User: An asparagine on one of the target's helices takes hydrogen bonds from three side chains of my starting nanobody. The target is the head decoration protein from Mycolicibacterium fortuitum, possibly just one domain of it.

Target sequence: MTDISVHSSSYQVDNREWLVGTHGVDLTPGVTLDISKFTQGTHFQNGFIKSGTVLAKITASGLYGPYDDSLSNGQEVAAGLLFSFIKAVDTTGAVKTKASGALFVHGGVKESKLPANSGINANAKTDLSKIVWL

Starting nanobody: EVQLQASGGGLVQPGGSLRLSCAASGITLRYYYLSWYRQAPGKQREVVATITNGGRTYYQDSVEGRFTISRDMAKNTVYLQMNSLKPEDTAVYFCNARSAENPYLRYWGQGTQVTVSS

The predicted pose of the binder on its target:
């Protein structure tokens, strides 16, 4: 349910331009994101976390945050890409604390089509060993 | 005890070349992904090149075609050949080893300074 006064980013399209083919789309494990680890202006677009953002599992909580190679809490190892964009604000316009998402872990990805600030780098690609980079 | 000893940095003119070396002890390179990172003043540390335990290489876009990562299994040493150096390549360079079986197991070497100036 979208509140027109706060959450109405009613025009937000997730076309997944980064996705090549349909391989792996049926096996996207569900994960819970820790939204507090995502940064406004970096990971958000119109109140959504963009599909194709590189995700990593936070060891202590088991929740997922953005891949960040500079950390040491589990976020330094890429686990997959966010498969579908995630509305990161609640009905009051406040940033959520958690949200459910799907993890893309294998298949073809066109790197040049990943969103800005996806987090992709040389080490993320080595962590994502089941992804073919096109 | 795992140790990574990086060396080969220095001052070089634009267009020049340097070869960095990182000698490892306490691990066998066969079981590790090896990377070179760099950190320029006021910037975050960033990975510039990685070679997997199987020998596949990955590069940051800004260095691809100019830098080559390689390794010598007999010397247990990883290298970064840096050609066509630019002032933007000025940074402290670090080598890093990540276990192929446990990617959370990581070791860092000391940095070696590379300065590219006219």
């Amino acid at each position: 349910m979208t509140d027109i006064s706060v959450h109405s980013s009613s025009y937000q399209v997730d076309n997944r331009e980064w996705l090549v083919g349909t391989h792996g789309v049926d096996l996207t494990p569900g994960v819970t994101l820790d939204i507090s680890k995502f940064t406004q202006g970096t990971h958000f677009q119109n109140g959504f976390i963009k599909s194709g953002t590189v995700l990593a599992k936070i060891t202590a909580s088991g929740l997922y945050g953005p891949y960040d190679d500079s950390l040491s809490n589990g976020q330094e190892v890429a686990a997959g890409l966010l498969f579908s964009f995630i509305k990161a604000v609640d009905t009051t316009g406040a940033v959520k604390t958690k949200a459910s998402g799907a993890l893309f872990v294998h298949g073809g990805v066109k790197e040049s089509k990943l969103p800005a600030n996806s987090g992709i780098n040389a080490n993320a690609k080595t962590d994502l060993s089941k992804i073919v980079w096109l | 005890e795992v140790q990574l000893q990086a060396s080969g940095g220095g001052l070089v003119q634009p267009g020049g070349s340097l070869r960095l070396s990182c000698a490892a002890s306490g691990i066998t390179l066969r079981y590790y992904y090896l990377s070179w990172y760099r950190q320029a003043p006021g910037k975050q540390r960033e990975v510039v090149a990685t070679i997997t335990n199987g020998g596949r290489t990955y590069y940051q876009d800004s260095v691809e075609g100019r830098f080559t990562i390689s390794r010598d299994m007999a010397k247990n040493t990883v290298y970064l050949q840096m050609n066509s150096l630019k002032p933007e390549d000025t940074a402290v360079y670090f080598c890093n080893a990540r276990s192929a079986e446990n990617p959370y197991l990581r070791y860092w070497g000391q940095g070696t300074q590379v300065t590219v100036s006219s």

What surrounds that asparagine?

Model: All structures and outcomes here come from computation, not measurement. With each chain numbered sequentially, not by an antibody scheme, that residue is the target's Asn123, bonded to the binder's Ser35, Tyr37 and Thr50. It shares a helix with Ala122, Lys125, Thr126 and Asp127, while target loops contribute Asp69, Gly74, Glu76, Val77 and Asn121. Each design is compared with the incumbent, the best one so far.

User: The binder's Thr50, in CDR2, hydrogen-bonds to Asn123 and rests against Thr126. Does T50V weaken the interaction?

Model: No, it is predicted to tighten, and this design becomes the incumbent. Val50 lies against Ala122 and Thr126. The bonds to Asn123 from binder positions 50 and 35 disappear, as does Val47's contact with it. Valine swaps threonine's hydroxyl for a methyl, which probably suits the methyl groups of those two helix residues.

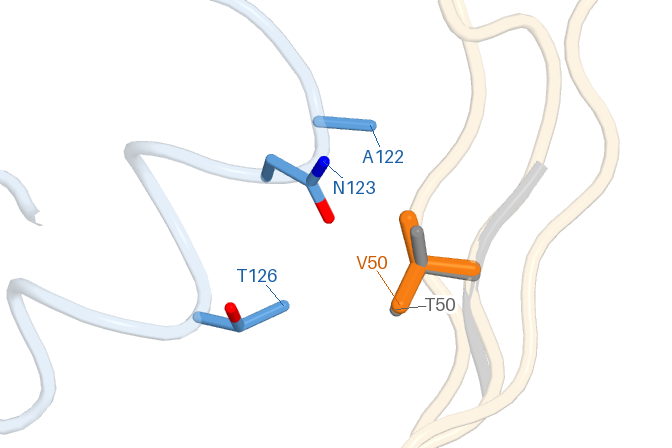
T50V beside the target's Ala122, Asn123 and Thr126, with the old side chain gray, the new one orange and target residues blue. The close-ups each come from a single predicted structure, whose polar contacts are dashed; only those that persist from model to model count as bonds in the text.

User: Tyr104, in the binder's CDR3, leans on Gly74, Glu76 and Val77. Does Y104H help or hurt?

Model: Neither, by prediction, so tyrosine stays. His104 keeps the Gly74 and Val77 contacts and hydrogen-bonds to Glu76. An exposed hydrogen bond competes with water, which may be why it adds nothing.

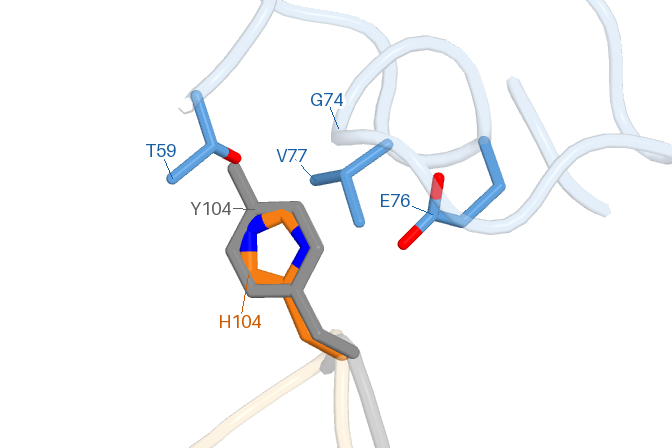
Y104H with the target's Thr59, Gly74, Glu76 and Val77.

User: The binder's Arg98, also in CDR3, forms a salt bridge with Asp127. With R98I, would the binder hold on more firmly?

Model: No, far less firmly in the prediction, and arginine stays. The variant has no reliable placement on the target, so its contacts are unknown. Isoleucine cannot pair with a carboxylate, suggesting that Asp127 needs a charged partner.

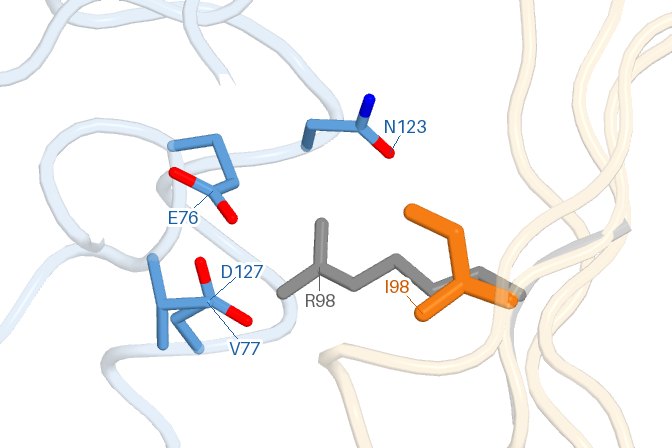
R98I laid onto the earlier design's pose, with the target's Glu76, Val77, Asn123 and Asp127.

User: Tyr58, in the binder's CDR2, covers Ala122, Lys125 and Thr126. Does Y58W weaken the interaction?

Model: Yes, the predicted weakening is large, and the substitution is dropped. No trustworthy binding arrangement emerges. Tryptophan's double ring may be too bulky for this spot against the helix.

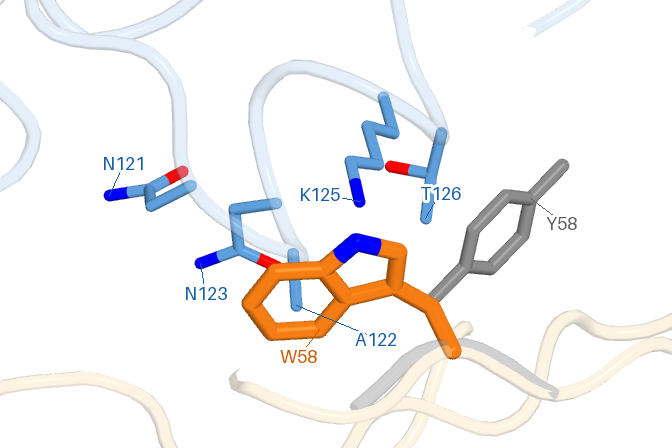
Y58W laid onto the earlier design's pose, with the target's Asn121, Ala122, Asn123, Lys125 and Thr126.

User: Starting again from that tyrosine and its three helix contacts, does Y58F help or hurt?

Model: Neither, as modelled, and the incumbent stands. Phe58 touches the same three residues, so the ring seems to do the work without needing the hydroxyl.

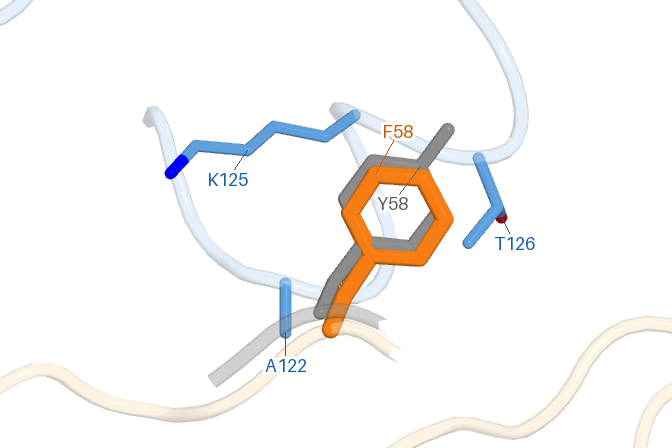
Y58F against the target's Ala122, Lys125 and Thr126.

User: The binder's Tyr33, in CDR1, presses on Thr126. Would Y33N give a firmer hold?

Model: Yes, a firmer one is predicted, and Y33N joins T50V in the incumbent. Asn33 only grazes Thr126, so the contacts do not explain the gain. A smaller residue might ease crowding beside the helix.

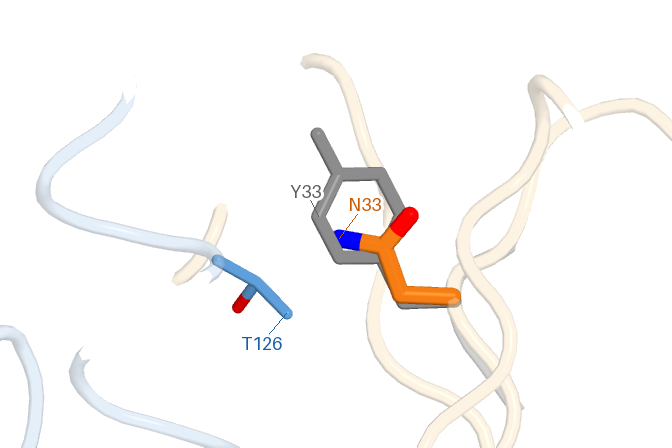
Y33N next to the target's Thr126.

User: The binder's Tyr58 still lies across Ala122, Lys125 and Thr126. Does Y58V weaken the interaction?

Model: Yes, it is predicted to, so tyrosine remains. Val58 reaches all three residues, but a short branched side chain probably covers them less fully than a flat ring does.

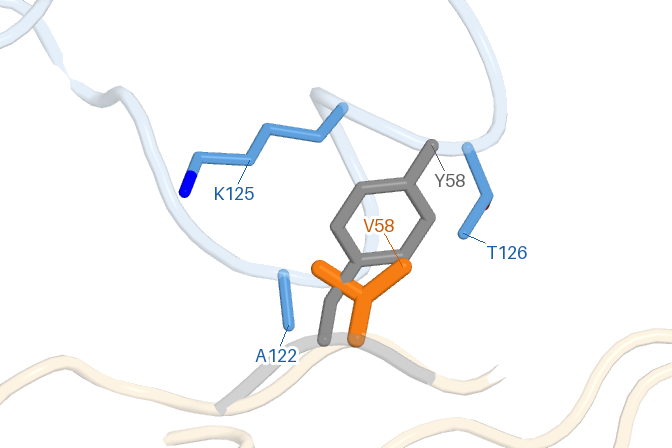
Y58V with the target's Ala122, Lys125 and Thr126.

User: Next door, the binder's Tyr59 just brushes Ala122. Does Y59I help or hurt?

Model: Neither, computationally, and it is not kept. Ile59 is equally marginal. The binder's Gln60 gains contact with Asn121 and a hydrogen bond to the backbone of Ala122, while its Thr52 leaves Thr126. Position 59 appears peripheral.

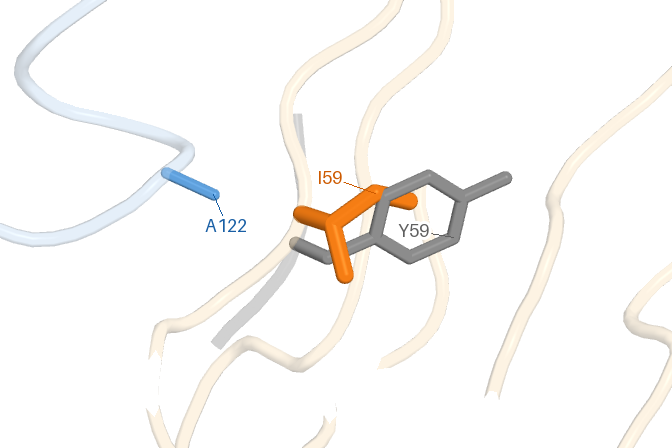
Y59I near the target's Ala122.

User: Would the binder hold more firmly with Y58Q, replacing the ring that spans Ala122, Lys125 and Thr126?

Model: No, less firmly by prediction, and the incumbent is unchanged. Gln58 touches Ala122 and Lys125 and hydrogen-bonds to the lysine, but misses Thr126. Asn123 also trades a bond from the binder's Arg98 for one from Tyr37. A flexible amide seems a poor replacement for the ring's broad surface.

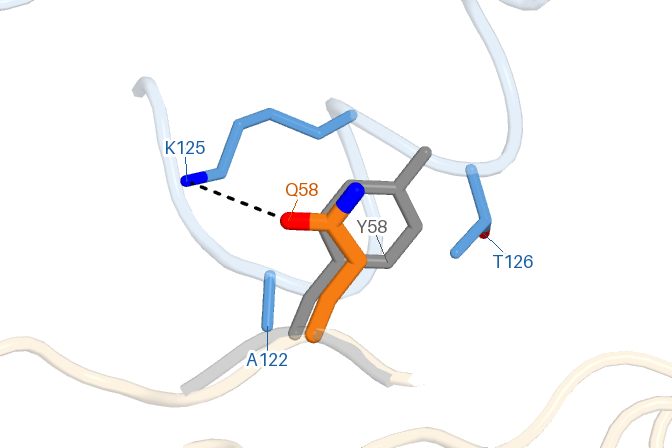
Y58Q with the target's Ala122, Lys125 and Thr126.

User: Y58G removes that same helix-covering side chain altogether. Does it weaken the interaction?

Model: Yes, greatly in the prediction, so it is discarded. Gly58 scarcely reaches Ala122, the binder's Thr52 loses Thr126, and Asn123 again switches from Arg98 to Tyr37. An unfavorable approach between the binder's Asp61 and the target's Glu111 goes too, without rescuing the design. Lost packing is the likely cause, perhaps along with a floppier backbone.

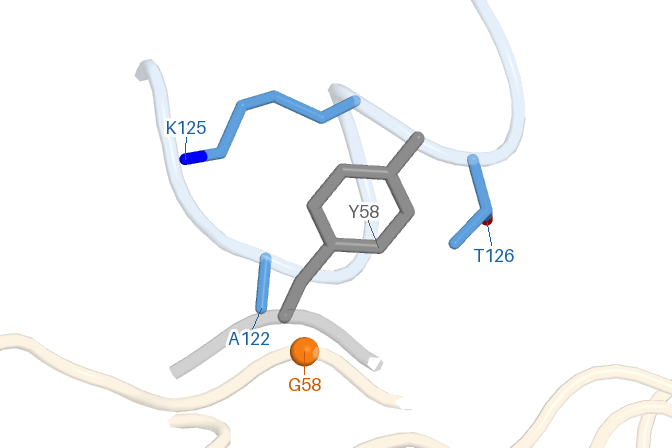
Y58G beside the target's Ala122, Lys125 and Thr126.

User: One of the three target residues under Tyr58 is positively charged Lys125. Does Y58D help or hurt?

Model: It hurts predicted binding, and tyrosine stays. Asp58 touches Ala122 and forms a salt bridge with Lys125, Tyr37 bonds to Asn123, and the Asp61 repulsion disappears. However, binder positions 50, 52 and 58 all lose Thr126. An exposed charge pair apparently cannot repay that much packing.

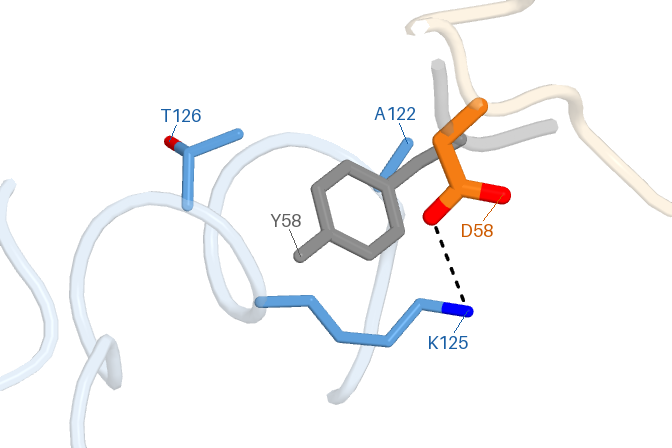
Y58D with the target's Ala122, Lys125 and Thr126.

User: Arg106, in the binder's CDR3, forms a salt bridge with Asp69, hydrogen-bonds to the backbones of Asp69 and Leu71, and lies against Glu76. Would R106S hold more firmly?

Model: No, the computed hold is far weaker, so arginine is retained. Ser106 makes no lasting target contact. Around Asn123, the binder's Tyr37 and Val50 gain contacts as Arg98 loses its bond, and the Asp61 repulsion lifts. Serine probably lacks both the reach and the charge for this acidic loop.

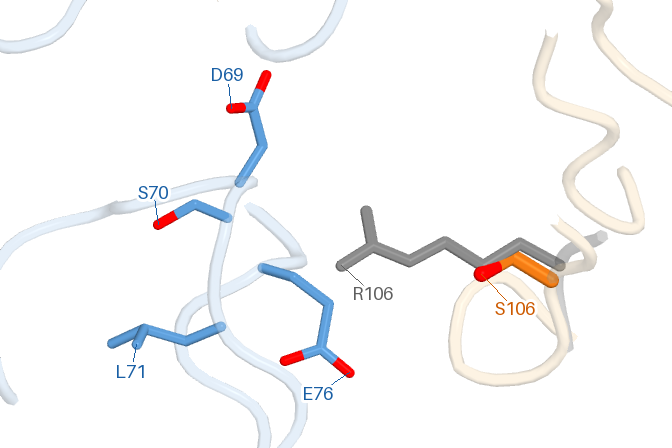
R106S with the target's Asp69, Ser70, Leu71 and Glu76.

User: In the incumbent carrying Asn33, Tyr104 rests on Gly74 and Val77. Does Y104H weaken the interaction here?

Model: No, the predicted interaction is essentially unaffected, and tyrosine stays. His104 keeps both contacts and bonds to Glu76, while the binder's Tyr58 slips off Thr126. Either ring seems adequate for this loop.

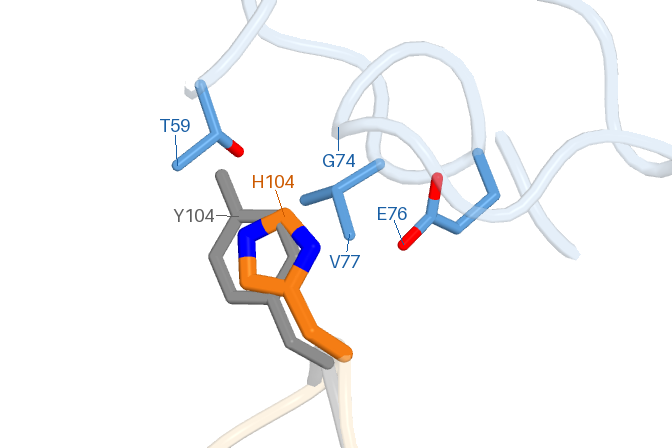
Y104H near the target's Thr59, Gly74, Glu76 and Val77.

User: The binder's Arg98 now hydrogen-bonds to Asn123 and the backbone of Glu76, besides pairing with Asp127. Does R98K help or hurt?

Model: It helps, according to the prediction, and enters the incumbent. Lys98 keeps the salt bridge and the Asn123 bond, and exchanges Glu76 for a hydrogen bond to Thr126. The binder's Thr52 and Tyr58 lose Thr126, and Arg106 loses its Leu71 bond. Unlike isoleucine, lysine preserves the charge, and its compact tip may fit among the three helix residues better than arginine's broad one.

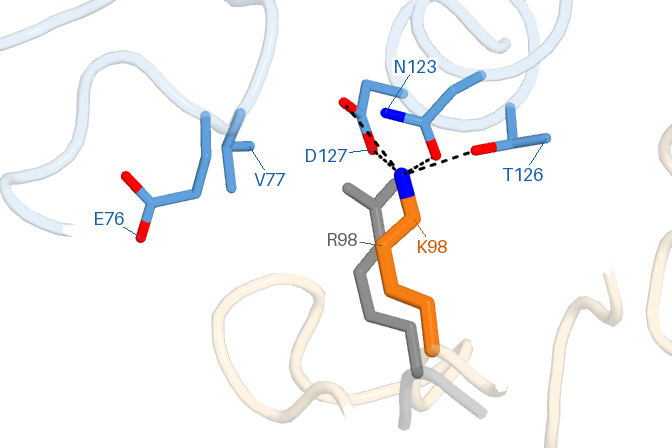
R98K with the target's Glu76, Val77, Asn123, Thr126 and Asp127.

User: With Lys98 in place, Tyr104 still sits on Gly74 and Val77. Would Y104H now hold more firmly?

Model: No, about as firmly as before in the model, so it is left out. Histidine again keeps those contacts and bonds to Glu76, a bond that seems to bring no net benefit in any of these backgrounds.

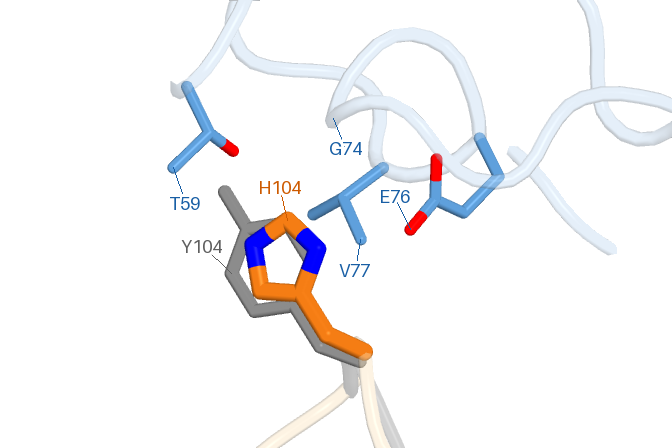
Y104H in the Lys98 background, with the target's Thr59, Gly74, Glu76 and Val77.

User: Thr57, in the binder's CDR2, has no consistent contact with the target. Does T57S weaken the interaction?

Model: No, predicted binding is essentially the same, and threonine remains. Ser57 also stays clear of the target, so the missing methyl presumably has nothing to affect.

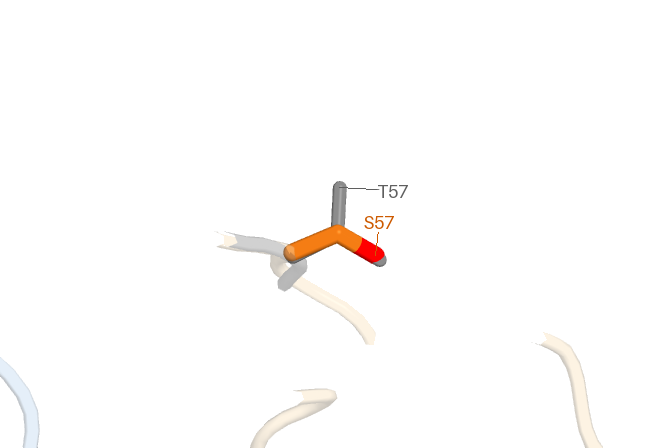
T57S, with no target residue close enough to be drawn.

User: The binder's Tyr58 now touches only Ala122 and Lys125. Does Y58F help or hurt?

Model: Neither is predicted, and the incumbent holds. Phe58 keeps both contacts, again suggesting that the hydroxyl is dispensable.

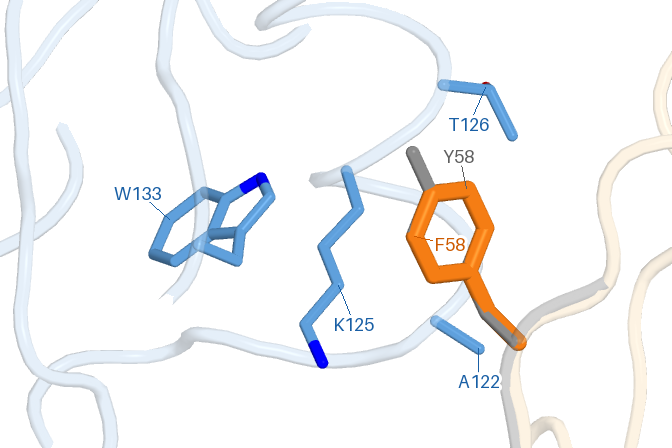
Y58F with the target's Ala122, Lys125, Thr126 and Trp133.

User: Gly55, in the binder's CDR2, makes no stable target contact. Would G55D give a firmer hold?

Model: No, the expected hold is about the same, and glycine stays. Asp55 finds no regular partner either, so its charge probably just faces water.

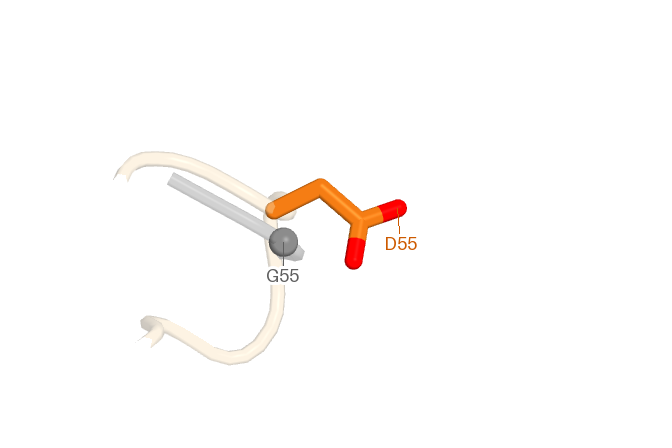
G55D, with no target residue near enough to be shown.

User: Which design is best overall?

Model: The one carrying T50V, Y33N and R98K. It is predicted to bind far better than the start, with a confidently modelled interface.

Its sequence: EVQLQASGGGLVQPGGSLRLSCAASGITLRYYNLSWYRQAPGKQREVVAVITNGGRTYYQDSVEGRFTISRDMAKNTVYLQMNSLKPEDTAVYFCNAKSAENPYLRYWGQGTQVTVSS

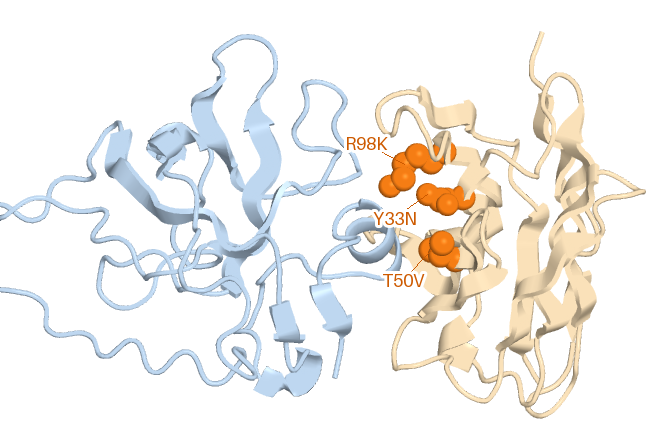
The whole final complex, with the target pale blue, the binder pale orange and the side chains that differ from the start as orange spheres.

User: What does this target want from a binder?

Model: The predictions favor close packing on its helix, with positive charges facing its aspartates. Binder position 98 needs a cation for Asp127, preferably lysine, which also bonds to Asn123 and Thr126. Position 58 favors a single aromatic ring, tyrosine or phenylalanine, over Ala122 and Lys125. Nonpolar valine is preferred to threonine at 50, against Ala122 and Thr126, and asparagine to tyrosine at 33, for unclear reasons.

On the loop side, arginine is strongly favored over serine at 106, near Asp69, and 104 accepts tyrosine or histidine on Gly74 and Val77. The binder's Tyr37 on Asp69, Val47 on Asn121 and Ala122, and Pro103 on Val77 also contribute contacts, though none is varied here. Positions 55, 57 and 59 tolerate the substitutions tried.

The predictions argue against removing the charge at 98 or 106, against enlarging or deleting the ring at 58, and against trading that ring for a small hydrophobe, a hydrogen bond or a salt bridge.